The target was a PDZ domain-containing protein from an Acidobacteriota bacterium.

Target sequence: MLGVAGENWSESGMAGVKILEVAENSSAASAGLHMGNVITEMDVAPIHTTDDLAAVLTQRGPGSRVNVTYLFRTNLGWMAKQTSLILARGD

Starting nanobody, numbered sequentially along the chain: EVQLVESGGGLVQAGGSLRLSCVASGITIEGDLLAWYRQPPGNERDWVATIFKDLTNYADSVKGRFTVSRDNAKNTLYLQMNSLEPEDTATYYCWDYWRFIWGQGTLVTVSS

Co-folded model of the target and the binder:
Amino acid sequence: MLGVAGENWSESGMAGVKILEVAENSSAASAGLHMGNVITEMDVAPIHTTDDLAAVLTQRGPGSRVNVTYLFRTNLGWMAKQTSLILARGD
Amino acid sequence: EVQLVESGGGLVQAGGSLRLSCVASGITIEGDLLAWYRQPPGNERDWVATIFKDLTNYADSVKGRFTVSRDNAKNTLYLQMNSLEPEDTATYYCWDYWRFIWGQGTLVTVSS
Repeated sequence: MLGVAGENWSESGMAGVKILEVAENSSAASAGLHMGNVITEMDVAPIHTTDDLAAVLTQRGPGSRVNVTYLFRTNLGWMAKQTSLILARGD
Repeated sequence: EVQLVESGGGLVQAGGSLRLSCVASGITIEGDLLAWYRQPPGNERDWVATIFKDLTNYADSVKGRFTVSRDNAKNTLYLQMNSLEPEDTATYYCWDYWRFIWGQGTLVTVSS
């Protein structure tokens, strides 16, 4: 379980999943993901839509280590960051 | 009111089968990322199976014995459990990843 709710996002030729909510005590919360971040890649798979994210989460499953690339908003625009996390088994 | 409601649990002897249902109301589950979890007595919830469209995945402990499926017309998620073992004793929950909704759970007890 990653622990995010998100929506399809696109802006200025970029696409991804904008995080609307992060579950408390989730893998996403522990990795520092927040509302407003935009997931654009998981491992080597581009994430353009919620369907792309769902497919990766289904294929990887709990216990898997995944690398997540996401955008965060600054006063200078969108910036990218990478983090690594383990998908939670039960929480 | 938005709910996921599990049913189909009960007492069954080892080697037996059960089919669990998770009926959604107040939402449509078609296209959602859905899962079954279970909580053995005195333990944490543990992942069982995930379904997204025609993609499925299973915990190693249940592969080949359990099958997750859904019926979008009935707004229902299913878990077919075969060759049940005492270690499968748990409260089973359905989960909608995008909506952060758990069901109330249905108890499965497998006797030896």

All structures and binding outcomes described here came from computation, and none was measured in an experiment.

## Trial 1: Y97R

The mutation Y97R replaced a CDR3 tyrosine that lay against target M1. Predicted affinity fell sharply relative to the starting design, which remained the incumbent. The variant could not be placed reliably on the target, so its contacts were unknown. A positive charge may have been poorly suited to the surroundings of the target's amino terminus.

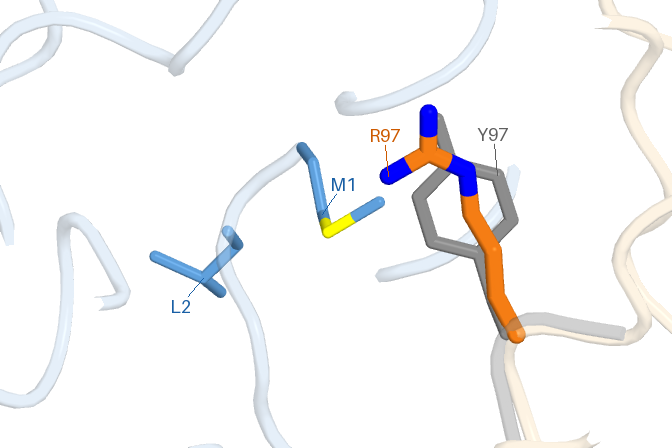
Y97R laid onto the earlier design's pose near target M1 and L2, with the old side chain gray, the new one orange and target residues blue. Here and below, any dashes link polar atoms that lie close in one sampled model; the text follows the consensus of the predictions, so the two can differ.

## Trial 2: T50H+L55Y

Both mutations in T50H+L55Y were in CDR2, facing a target helix: binder T50 had touched target T58, and binder L55 had touched target A55. Computed binding went down steeply, and the pair was discarded. No dependable binding geometry emerged. The larger, partly polar rings may have crowded the helix, although their effects could not be separated.

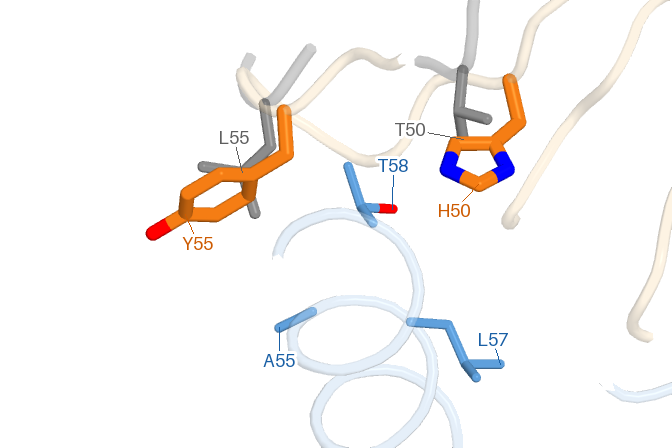
T50H+L55Y beside target A55, L57 and T58.

## Trial 3: L55T

L55T changed only the CDR2 leucine resting on target A55. It was predicted to weaken binding greatly, and the leucine was kept. The modelled arrangement was too uncertain to yield contacts. Threonine is shorter and more polar than leucine and probably covered the alanine's methyl group less well.

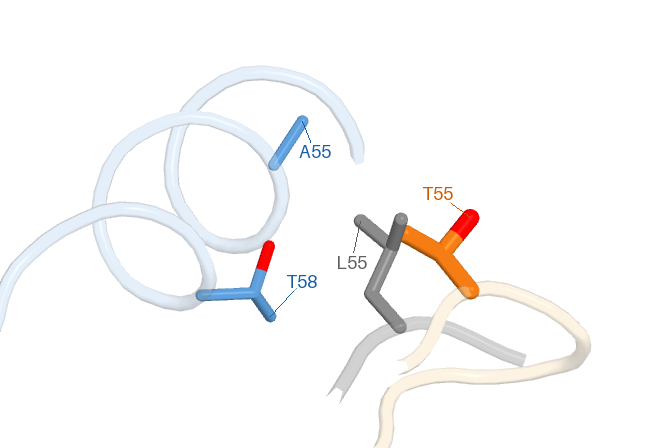
L55T near target A55 and T58.

## Trial 4: Y97E+F100R

Y97E+F100R altered CDR3, where Y97 had contacted target M1 and F100 had spread across target G3, V4, A5, E21 and A23. Predicted affinity rose, and this variant became the incumbent.

E97 still lay against target M1, R100 retained only target A23, and binder W98 gained a contact with target T50. Since position 100 had given up most of its contacts, the glutamate was a plausible source of the gain, perhaps because an acid suited the target's amino-terminal segment. Neither mutation was tested alone, however.

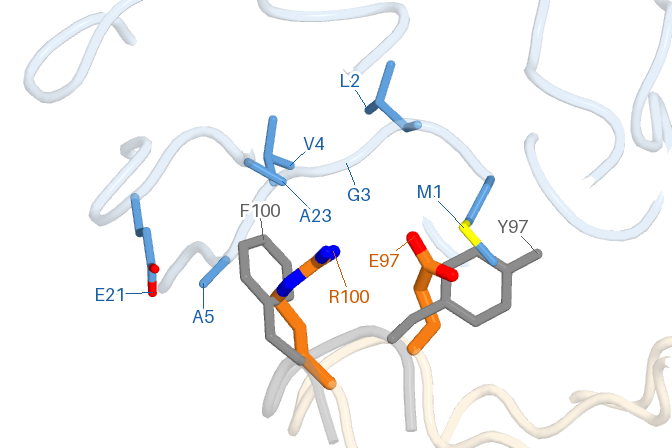
Y97E+F100R with target M1, L2, G3, V4, A5, E21 and A23.

## Trial 5: F52Y+L55Q

F52Y+L55Q made the helix-facing side of CDR2 more polar. F52 had covered target D51, A54, A55 and T58, while L55 in the incumbent reached target A55, T58 and Q59. The pair was predicted to weaken binding severely and was not retained. The complex had no trustworthy geometry. Burying a hydroxyl or an amide against this alanine-rich surface may have cost hydration without supplying a hydrogen-bond partner.

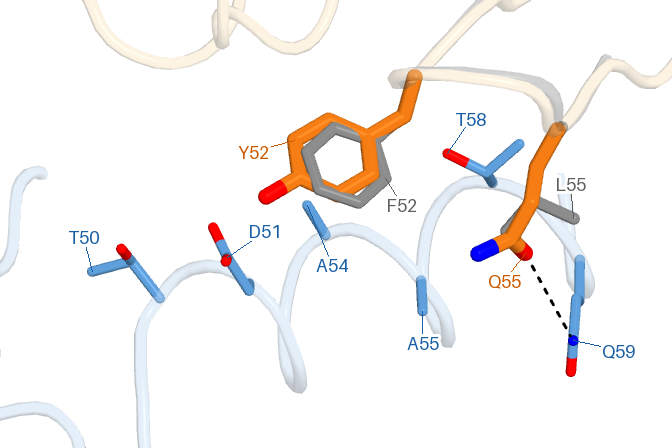
F52Y+L55Q beside target D51, A54, A55, T58 and Q59.

## Trial 6: N57G

N57G removed a CDR2 side chain that hydrogen-bonded to the backbone of target T58 and Q59, near the end of the helix. Computed binding went far down, so the asparagine stayed.

G57 only grazed those residues. Binder W47 gained a contact with target G61, and the backbone of binder T56 bonded to target Q59. However, binder Y37 lost target G90, binder F52 lost target A55, and the backbone hydrogen bond between binder W47 and target R89 disappeared. The asparagine probably helped hold the wider interface in register.

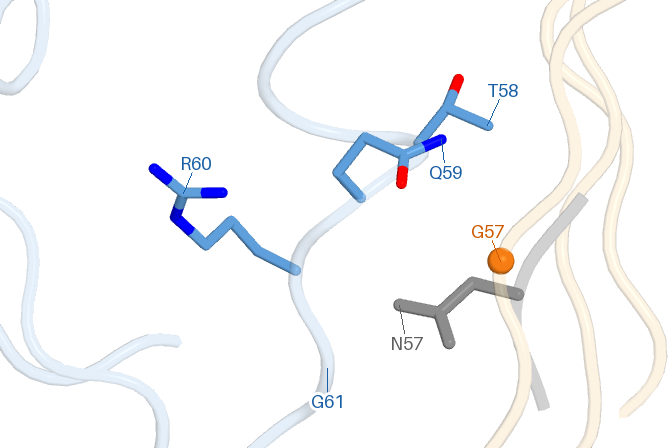
N57G next to target T58, Q59, R60 and G61.

## Trial 7: D32E

D32E lengthened an acidic CDR1 residue that had no persistent contact with the target. Computed binding went up, and the variant replaced the incumbent, carrying E32 forward with E97 and R100. The glutamate made no persistent contact either, so the contacts did not explain the gain. An indirect effect on loop shape was possible.

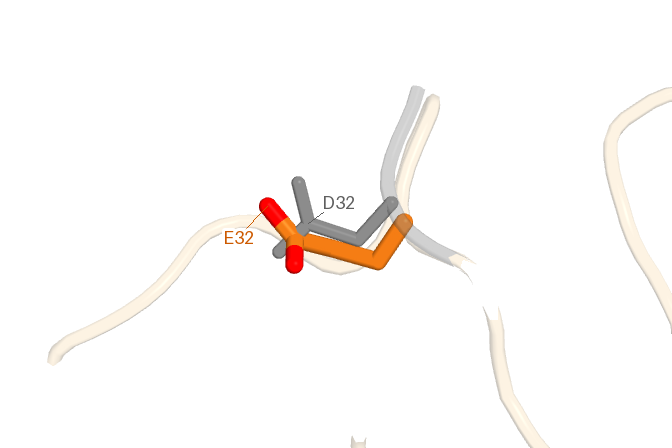
D32E, with no target residue close enough to be drawn.

## Trial 8: N57H

N57H put an imidazole in place of the amide bonded to the backbone of target T58 and Q59. Predicted affinity fell substantially, leaving the incumbent unchanged.

H57 merely brushed target T58, Q59, R60 and G61, and binder W47 again lost its backbone bond to target R89. Histidine can donate hydrogen bonds, but its ring apparently could not reproduce the amide's geometry. Together with N57G, this suggested that the helix end required a precisely placed polar group.

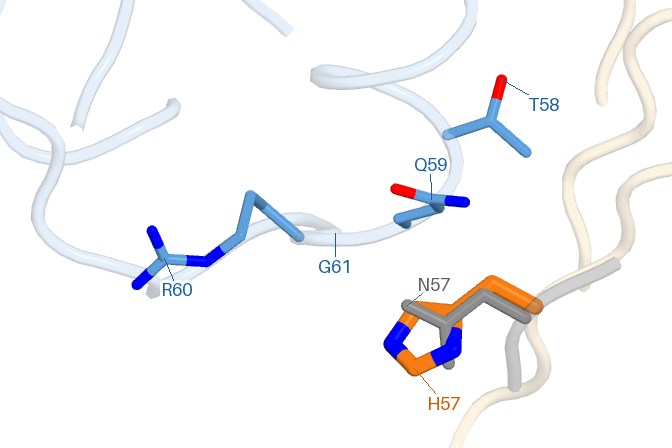
N57H next to target T58, Q59, R60 and G61.

## Trial 9: F52N+L55F

F52N+L55F removed the ring covering target D51, A54, A55 and T58 and introduced one at the leucine touching target A55, T58 and Q59. The result was a large fall in predicted affinity, and both mutations were dropped.

N52 lay against target A54 and hydrogen-bonded to its backbone and to target T58, but no longer covered D51 or A55. F55 kept the leucine's partners, and binder K53 gained packing against target D51. In the framework, D46 lost its salt bridge and W47 its backbone bond, both to target R89. The new hydrogen bonds apparently did not make up for these losses.

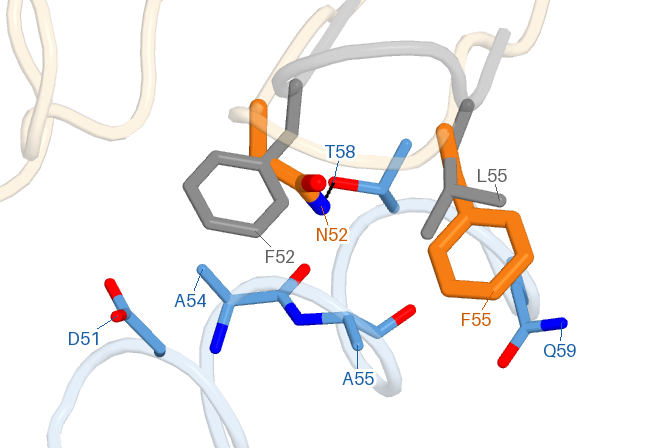
F52N+L55F with target D51, A54, A55, T58 and Q59.

## Trial 10: F52W+W95Q

F52W+W95Q enlarged the CDR2 ring over target D51, A54, A55 and T58 and replaced a CDR3 tryptophan that rested on target M1. Computed binding went down, though less than for the earlier rejected variants, and the incumbent stood.

W52 kept target D51, A54 and A55 but lost T58, and Q95 had no lasting partner. Binder W47 gained packing against target R89, while binder N57 lost its bond to the backbone of target Q59. Uncovering the methionine or displacing CDR2 could each have contributed.

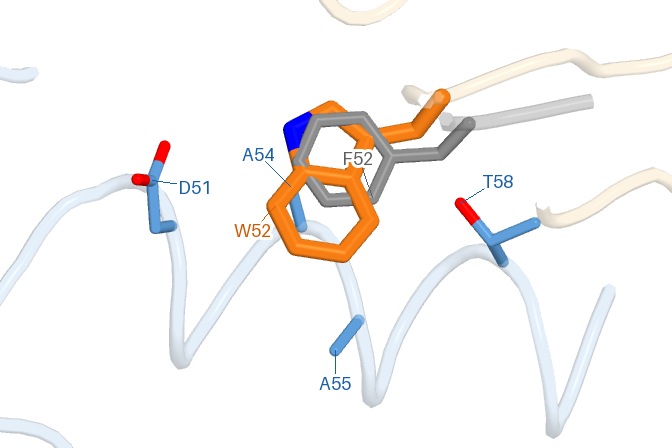
F52W beside target D51, A54, A55 and T58.

## Trial 11: K53Y+E97S

K53Y+E97S removed charges from CDR2 and CDR3. K53 had formed a salt bridge with target D51; E97, in the incumbent, touched target M1 and hydrogen-bonded to the backbone of target L2. These mutations were predicted to weaken binding markedly and were set aside. No reliable complex was obtained. Tyrosine could not replace the ion pair, and serine was probably too short to reach the backbone, so either might have been responsible.

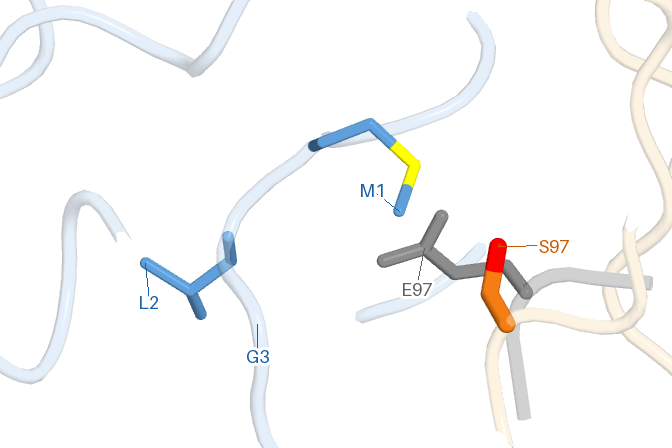
E97S near target M1, L2 and G3.

## Trial 12: L33Q+F52M

In L33Q+F52M, the CDR1 leucine against target A54 and L57 became polar, and the CDR2 ring over target D51, A54, A55 and T58 became a flexible chain. Predicted affinity fell far below that of the incumbent, which was retained. The variant's position on the target was unresolved. Both original residues had met target A54, so changing them together may have undone a shared hydrophobic patch.

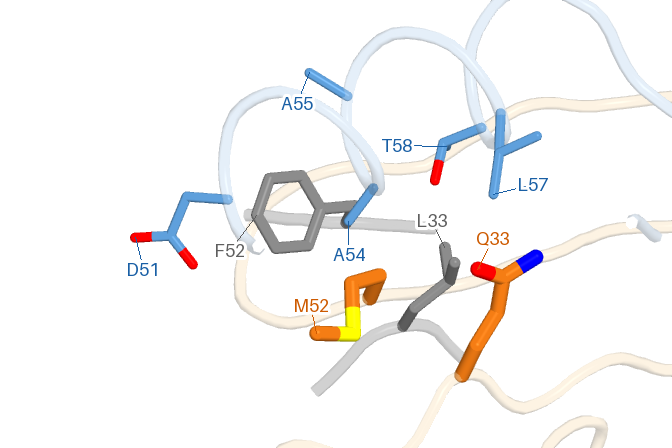
L33Q+F52M with target D51, A54, A55, L57 and T58.

## Trial 13: F52M+W98H

F52M+W98H paired the same replacement of the ring over target D51, A54, A55 and T58 with a change to the CDR3 tryptophan touching target L53 and A54. Computed binding again went down sharply, and neither mutation was kept. The prediction gave no credible geometry. Histidine offered less nonpolar surface than tryptophan, but F52M was common to this trial and the previous one and might have accounted for both losses.

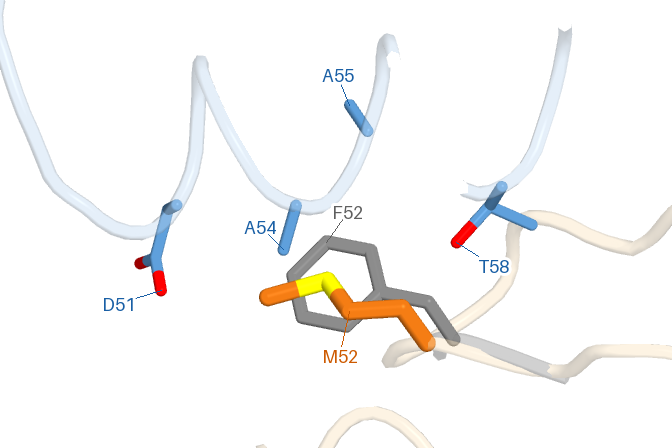
F52M beside target D51, A54, A55 and T58.

## Trial 14: T50G+E97D

T50G+E97D removed the CDR2 side chain touching target T58 and shortened the CDR3 acid that contacted target M1 and the backbone of L2. Predicted affinity fell heavily, and the pair was rejected.

G50 scarcely reached target T58, while D97 only skimmed target M1 and lacked the backbone bond. Binder Y37 gained packing and a hydrogen bond to the backbone of target R89, but binder W47 lost its own bond there. Both replacements seemed too small to maintain the original contacts.

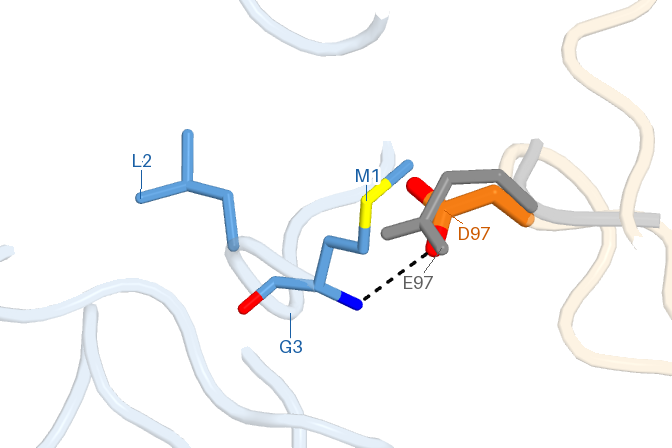
E97D near target M1, L2 and G3.

## Trial 15: F52R+E97D

F52R+E97D substituted arginine for the ring on target D51, A54, A55 and T58, and again shortened the glutamate engaging target M1 and L2. A large weakening of binding was predicted, so the incumbent remained. The variant had no well-defined placement. Although arginine could in principle have paired with target D51, its charge was probably unsuited to the neighbouring alanines. Its effect could not be separated from that of E97D.

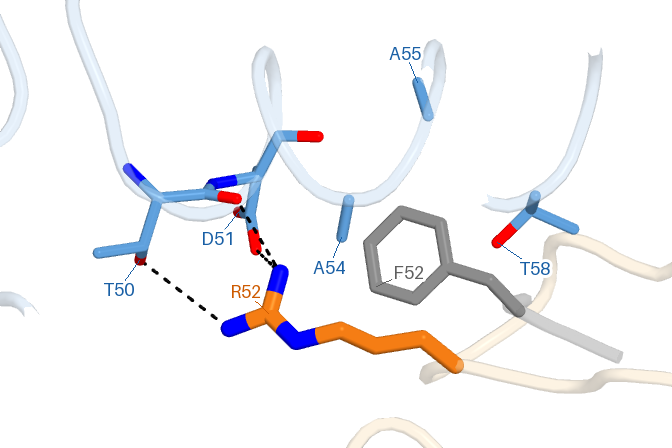
F52R with target T50, D51, A54, A55 and T58.

## Trial 16: E97D

E97D alone removed one methylene from the side chain that lay on target M1 and bonded to the backbone of L2. This was enough to send computed binding far down, and E97 was retained.

D97 made only glancing contact with target M1, V4 and L57, and binder W98 lost its contact with target A54. Because the charge was unchanged, reach appeared to matter, consistent with the longer tyrosine having also contacted M1. This mutation could by itself have explained the losses in trials 14 and 15.

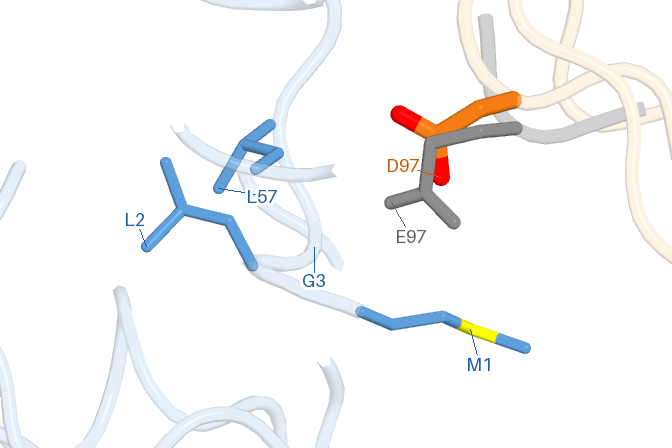
E97D near target M1, L2, G3 and L57.

## Trial 17: T56L+R100F

T56L+R100F changed a CDR2 threonine that only grazed target T58 and a CDR3 arginine that by then hardly touched target A23. Predicted affinity rose greatly, and the variant became the incumbent.

L56 remained marginal to target T58, whereas the restored F100 again covered target G3, V4, A5, E21 and A23. The flat ring probably suited this surface of small residues better than arginine did. That also suggested that trial 4 had succeeded despite F100R, although a contribution from T56L could not be excluded.

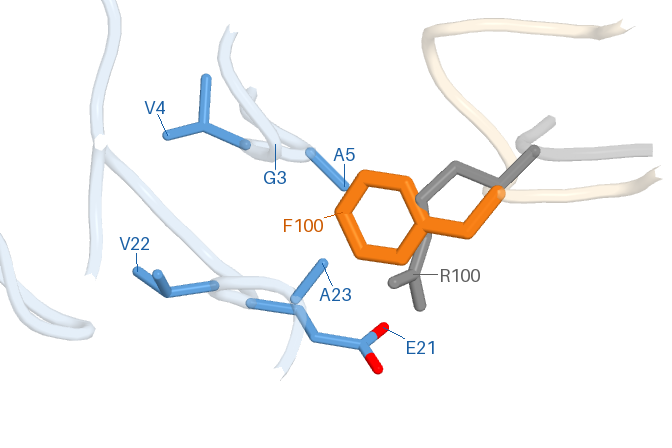
R100F with target G3, V4, A5, E21, V22 and A23.

## Trial 18: L33W+F52W

L33W+F52W enlarged the CDR1 residue on target A54 and L57 and the CDR2 residue on target D51, A54, A55 and T58. Computed binding went down considerably, and the incumbent was kept.

Both tryptophans preserved those contacts, and W33 added a hydrogen bond to target T58. Elsewhere, binder L55 lost target T58, and binder E97 lost both its contact with target M1 and its bond to the L2 backbone. The added bulk may have shifted the nanobody enough to disengage these residues.

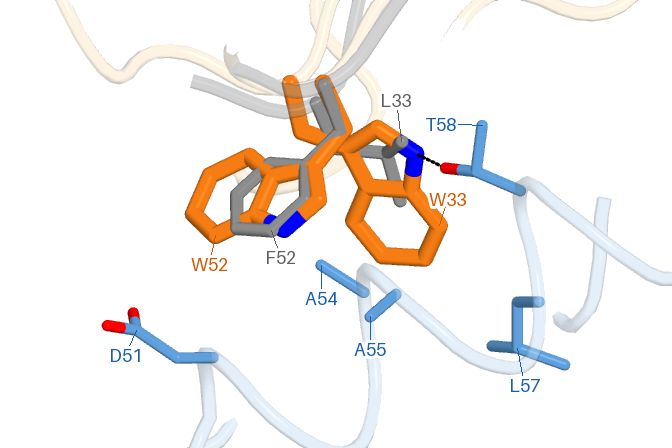
L33W+F52W with target D51, A54, A55, L57 and T58.

## Final design and target preferences

The best design overall came from trial 17 and differed from the start by D32E+T56L+Y97E, with position 100 returned to phenylalanine. Its predicted affinity was far higher than that of the starting nanobody, and its interface was modelled with confidence.

Final sequence: EVQLVESGGGLVQAGGSLRLSCVASGITIEGELLAWYRQPPGNERDWVATIFKDLLNYADSVKGRFTVSRDNAKNTLYLQMNSLEPEDTATYYCWDEWRFIWGQGTLVTVSS

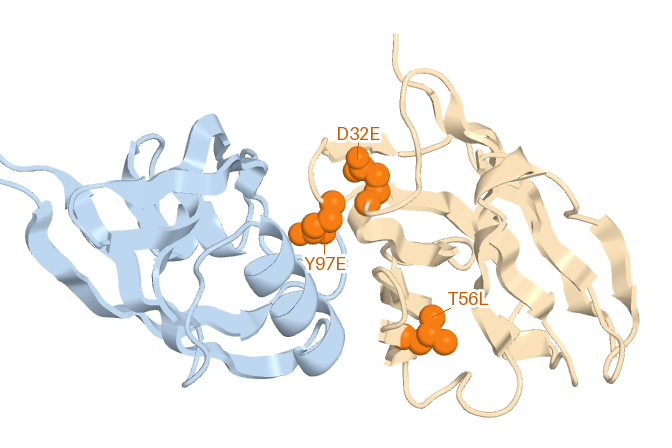
The whole final complex, with the target pale blue, the binder pale orange and the side chains that differ from the start as orange spheres.

Along the target helix from T50 to R60, the predictions favored a close-fitting, largely hydrophobic surface made of binder L33, T50, F52, L55 and W98. Polar partners bordered it: binder K53 paired with target D51, and binder N57 bonded to the backbone of target T58 and Q59. Single mutations supported leucine at 55 and asparagine at 57. Every variant that replaced F52 lowered predicted affinity, though each carried a second mutation.

Around the target's amino terminus, the predictions favored glutamate at binder position 97, long enough to lie on target M1 and bond to the backbone of L2 and G3. They also favored binder W95 against target M1 and F100 across target G3, V4, A5, E21 and A23. The framework held the target's other end, with salt bridges from binder R45 to target D91 and from binder D46 to target R89, and a backbone bond from binder W47 to target R89. These framework residues were never mutated, but the W47 bond vanished in several variants with weaker predicted binding. Binder E32 was favored and L56 accompanied a gain, neither with a clear structural explanation.

The predictions argued against arginine or a short side chain at binder position 97, replacing the amide at 57, and adding bulk or polarity to the nonpolar residues facing the helix. New hydrogen bonds did not rescue variants that lost established contacts elsewhere.